Designing a minibinder against a universal stress protein

The target is a universal stress protein from Gammaproteobacteria. Its site combines exposed strand residues with a neighbouring helix and nearby loops.

Target sequence: MQQVAIRRIVVPLDFSDPALGALSYAASLGQTFGAELVLTYVAEPPPFAPDLTESHGYEQRVAARAEANLRELTQTHVDQGAKARYVVRFGRPAQEIAALAREEQADLIIIATHGRSGLKHLVGSVTEKLVRLASCPVLVTHHGRDQTPQPD

Starting binder, 71 residues: SNERFYIYFNRDNQPDFSIEFLKRLARLLLKEIKKIASSKDKNEKKMKELRKLLELLRSVLEQLEEKEESN

All structures and outcomes here are computed, so experiments might tell a different story.

At the start, the binder's strand pairs with the target's backbone at V138, V140 and H142. The binder's first helix lies against target F33 and P137, and its second against target Y25, S28, L29 and T32. Each mutant alters the current lead, initially the starting binder.

Is the I7→F/Y8→N mutant predicted to be a better binder than the current lead? Result: No, it is predicted to be far poorer. In the lead's strand, I7 touches target L139, while Y8 covers target V131 and V140 and makes a backbone hydrogen bond to V138. The mutant cannot be placed reliably. A bulkier residue at 7 or a small polar one at 8 could each spoil this hydrophobic fit.

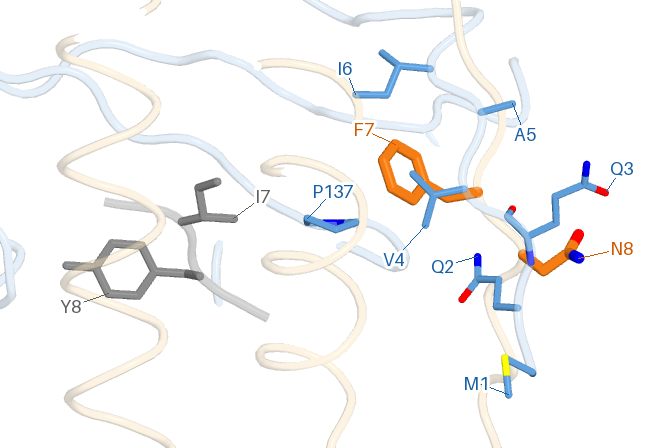
I7→F/Y8→N overlaid on the earlier pose near target V4, I6 and P137, with old side chains gray, new ones orange and target residues blue. Dashes in these pictures mark polar contacts in a single prediction; the discussion ignores those that don't recur across predictions.

Is predicted binding stronger or weaker with Y8→R? Result: Much weaker, as modelled. This strand change alone leaves no dependable binding arrangement. Arginine offers the same backbone, so the likely problem is its side chain, which brings a charge to target valines that an aromatic ring had covered.

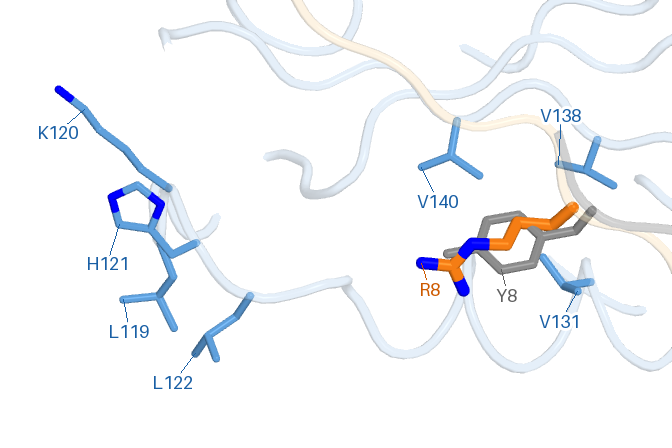
Y8→R with target V131, V138 and V140.

What does L29→N/E32→K do to binding? Result: Predicted binding is greatly reduced. In the first helix, binder L29 meets target F33 and binder E32 meets target T32, but the mutant's position is uncertain. Losing leucine beside an aromatic ring is a plausible cause, though the charge reversal may contribute.

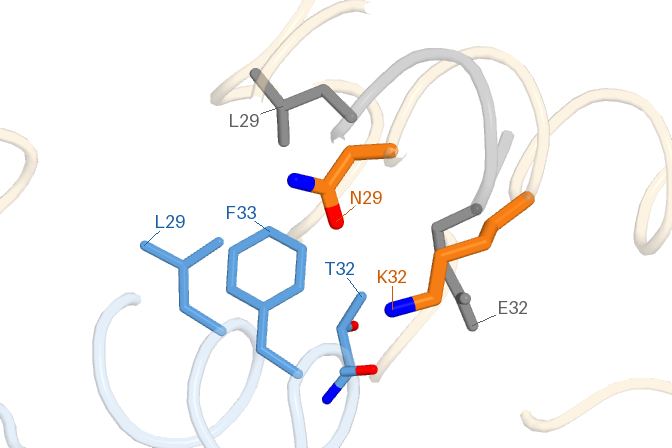
L29→N/E32→K overlaid on the earlier pose, with target L29, T32 and F33.

Does E66→S make a better binder? Result: No, the two are predicted to be on par. Neither glutamate nor serine keeps a steady hold on the target from this spot in the second helix, which fits the unchanged outcome.

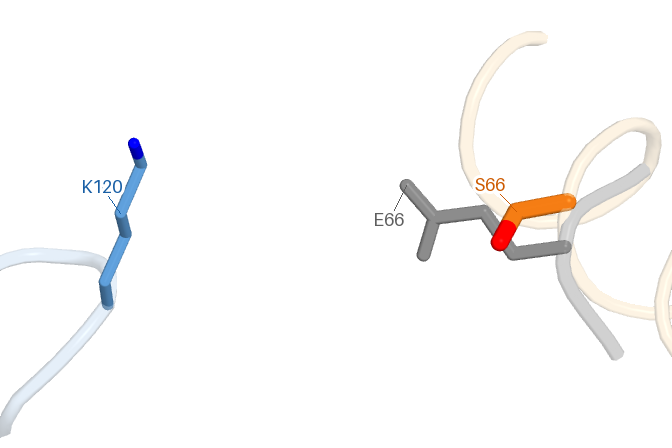
E66→S with target K120.

Should F17→L/R24→P bind more strongly or more weakly? Result: More weakly, by prediction. Both positions are in the first helix. Leucine loses the contact F17 had with target P137, while proline still touches target Q2, Q3 and V4 but may distort the helix. The hydrogen bond to target S28 also passes from binder E49 to K52. Either change could be responsible.

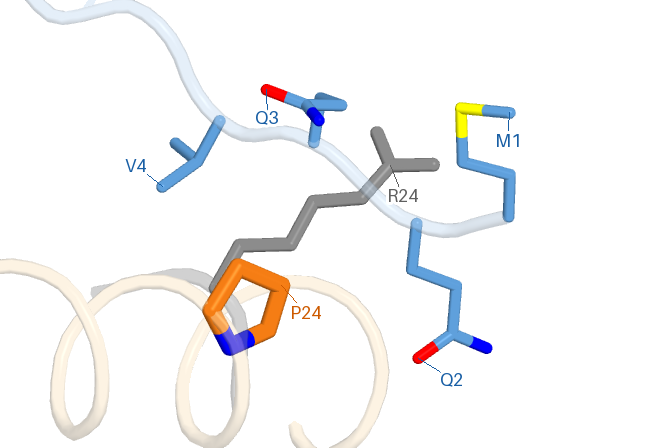
R24→P with target Q2, Q3 and V4.

How does F5→A/F21→H affect binding? Result: Modelled binding falls sharply. In the lead, strand residue F5 sits among target Y25, L139 and T141, and helix residue F21 rests against target P137. The mutant finds no convincing placement, perhaps because alanine leaves a gap and histidine makes a hydrophobic contact more polar.

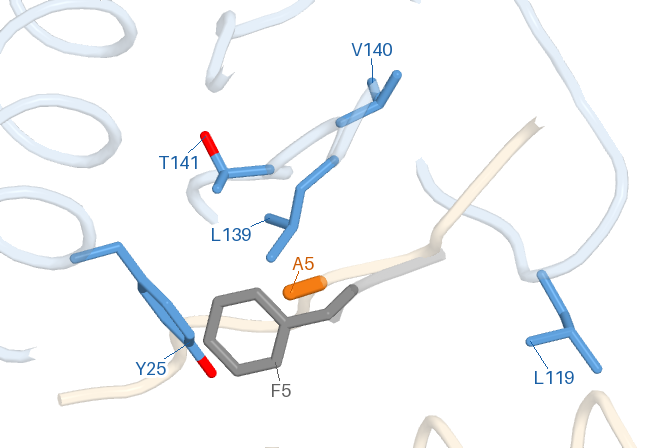
F5→A with target Y25, L139 and T141.

Would F9→V/L56→E bind better than the current lead? Result: No, it is expected to bind far worse. Loop residue F9 touches target P137, and second-helix L56 nestles against target Y25, L29 and L139. The mutant has no trustworthy docked position. Burying glutamate among those side chains would probably be costly, although shrinking F9 may also matter.

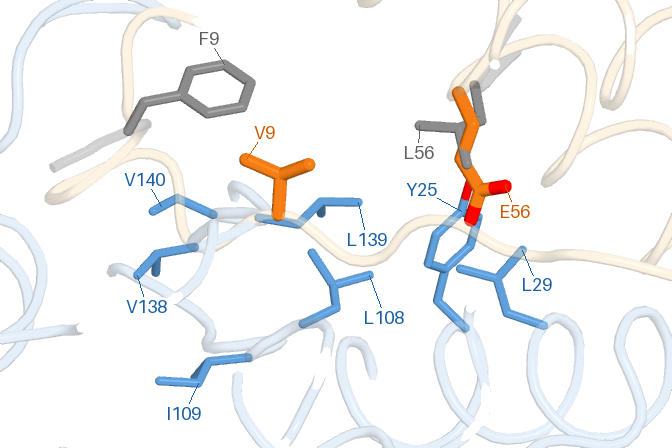
F9→V/L56→E overlaid on the earlier pose, with target Y25, L29 and L139.

Stronger or weaker: which describes binding with K52→N? Result: Stronger, as predicted, and this mutant becomes the current lead. Both residues touch target Y25 from the second helix, and binder E49 trades its hydrogen bond with target S28 for one with T32. A short, neutral side chain may fit more comfortably, but the contacts do not clearly explain the gain.

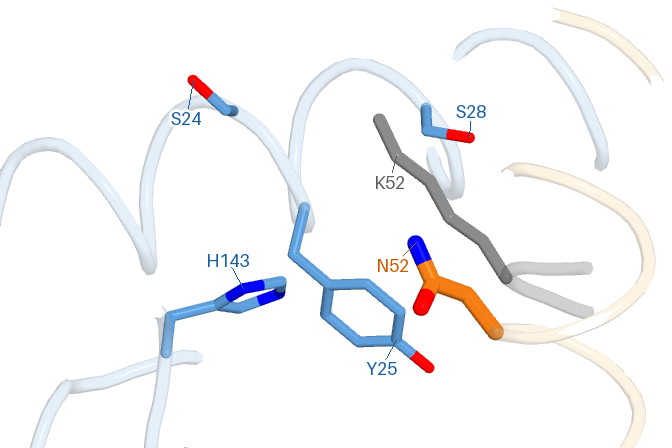
K52→N with target S24, Y25 and S28.

What is the consequence of E32→D/E49→S? Result: Reduced binding is predicted. In the first helix, aspartate keeps contact with target T32 and adds a hydrogen bond to it. In the second, serine loses E49's bond to that threonine and has no steady partner. Serine may be too short, though the changes are not tested separately.

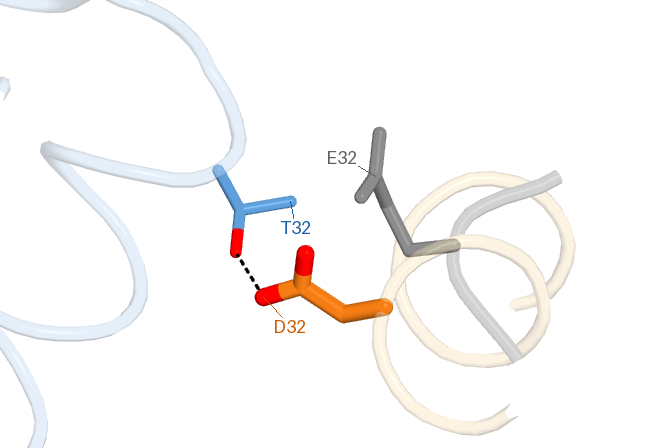
E32→D with target T32.

Is the F9→A mutant a better binder? Result: No, it is computed to be poorer. Alanine still touches target P137 from the loop, but presumably covers less of it than a ring does. Neighbouring binder N10 also loses a hydrogen bond to the backbone of target R132, while binder E32 gains contact with target F33.

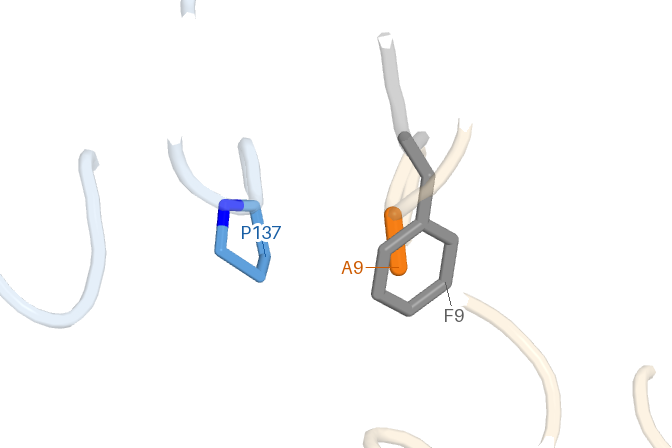
F9→A with target P137.

Does R11→L/F21→W strengthen or weaken binding? Result: It greatly weakens predicted binding. Loop residue R11 has no lasting target contact, whereas F21 in the current lead fits against target V4, I6 and P137. The mutant's placement is unresolved. Tryptophan may be too large for that space, but an effect of leucine on the loop cannot be excluded.

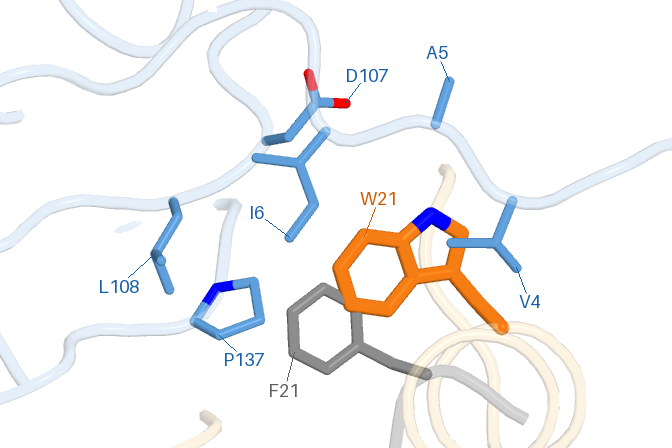
F21→W with target V4, I6 and P137.

What happens to binding with Y8→M/L56→V? Result: It is greatly reduced in the prediction. Methionine keeps the strand's contacts with target V131 and V140 and the backbone bond to V138. Valine only grazes target Y25 and L139, where leucine sat firmly against L29 and L139. This points toward position 56, although methionine may also be an imperfect substitute for the ring.

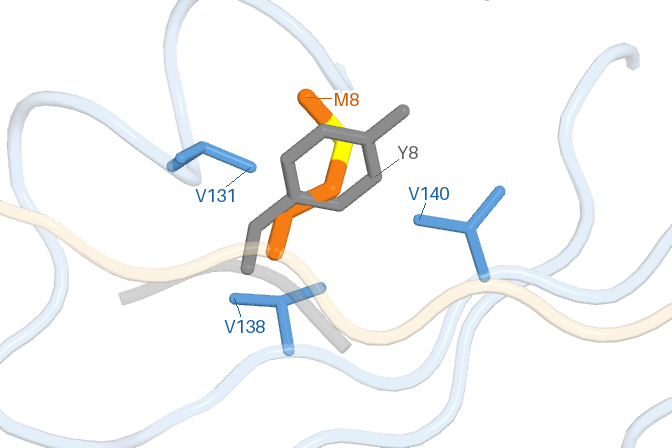
Y8→M with target V131, V138 and V140.

Does E3→D/E49→H improve on the current lead? Result: Yes, it is predicted to bind better and becomes the lead. Just before the strand, E3 only brushed target H142, whereas aspartate touches and hydrogen-bonds to target Y25. In the second helix, histidine exchanges E49's bond to target T32 for one to S28 and lies against S28 and Q31. Binder N52 gains hydrogen bonds to target S24, and binder L56 contacts Y25, though binder N10 loses its bond to R132. This richer polar network may explain the gain, which belongs to the pair.

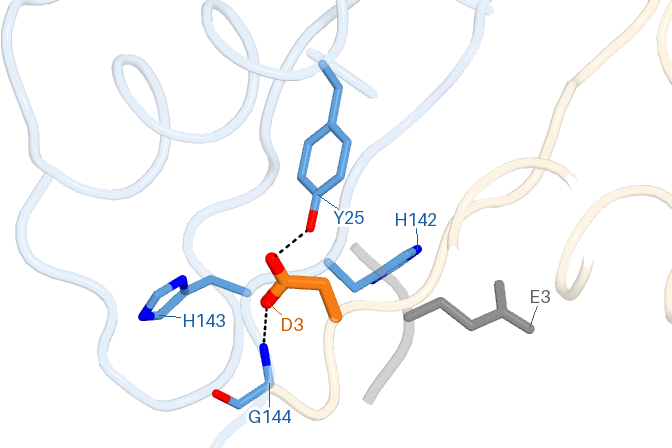
E3→D with target Y25, H142 and H143, the old binder overlaid on the new pose.

Is binding stronger or weaker with E32→R? Result: Neither, as predicted binding is about equal. Arginine touches target T32 from the first helix just as glutamate does, suggesting that the sign of the charge matters little here. Binder K45 gains a salt bridge with target D79 and binder L53 meets target S28, without a net benefit. The lead keeps E32.

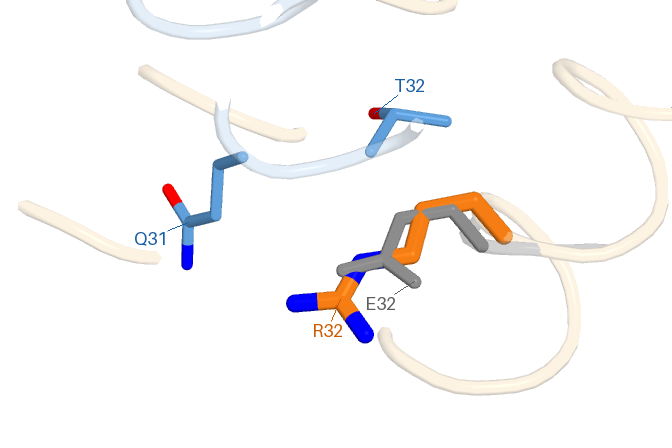
E32→R with target Q31 and T32.

How does binding respond to F5→M/L28→R? Result: Predicted binding is enhanced, and the lead takes both changes. Methionine preserves the strand's contacts with target Y25, L139 and T141. In the first helix, arginine retains leucine's contact with target F33 and also reaches T32, hydrogen-bonding to its backbone. Binder E55 gains contact with target Y25, while binder F21 loses V4. Arginine's long hydrocarbon stem and polar tip seem suited to this spot, but neither change is isolated.

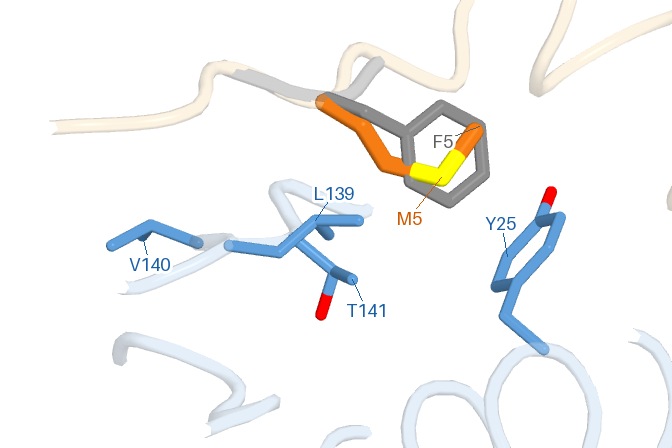
F5→M with target Y25, L139 and T141.

Is R4→A/E66→S a better binder than the current lead? Result: No, the prediction puts them level, and the lead stays. Strand position 4 bonds to target H142 through its backbone, which alanine supplies equally well. Position 66 again has no steady target contact.

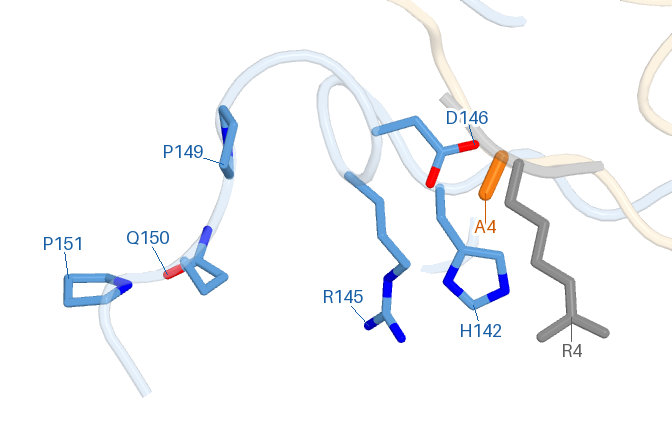
R4→A with target H142 and R145.

The best design carries E3→D/F5→M/L28→R/E49→H/K52→N. It has a confidently modelled interface and is predicted to bind far better than the start.

Final sequence: SNDRMYIYFNRDNQPDFSIEFLKRLARRLLKEIKKIASSKDKNEKKMKHLRNLLELLRSVLEQLEEKEESN

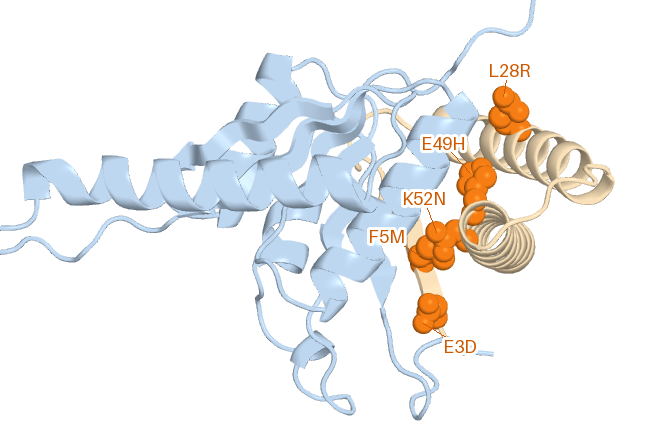
The final complex, with the target pale blue, the binder pale orange and side chains that differ from the start as orange spheres.

The predictions favor a binder strand paired with target V138, V140 and H142 and backed by hydrophobic side chains. On the binder, that means methionine or phenylalanine at 5, isoleucine at 7 and tyrosine at 8. They also favor phenylalanines at 9, 17 and 21 around target P137, and leucine at 56 against target Y25 and L29. Positions 8 and 9 have the most direct support, since the others change only in pairs.

Around this core, the predictions favor polar residues that reach a partner: binder D3 by target Y25 and H143, R28 by T32 and F33, H49 by S28 and Q31, and N52 by S24 and S28. Binder positions 4 and 66 tolerate smaller residues, and 32 accepts either glutamate or arginine. The changes to avoid are a charge at 8 and a small residue at 9 and, less certainly, polar or undersized residues elsewhere in the core, loss of leucine at 29, tryptophan at 21 and proline within the first helix.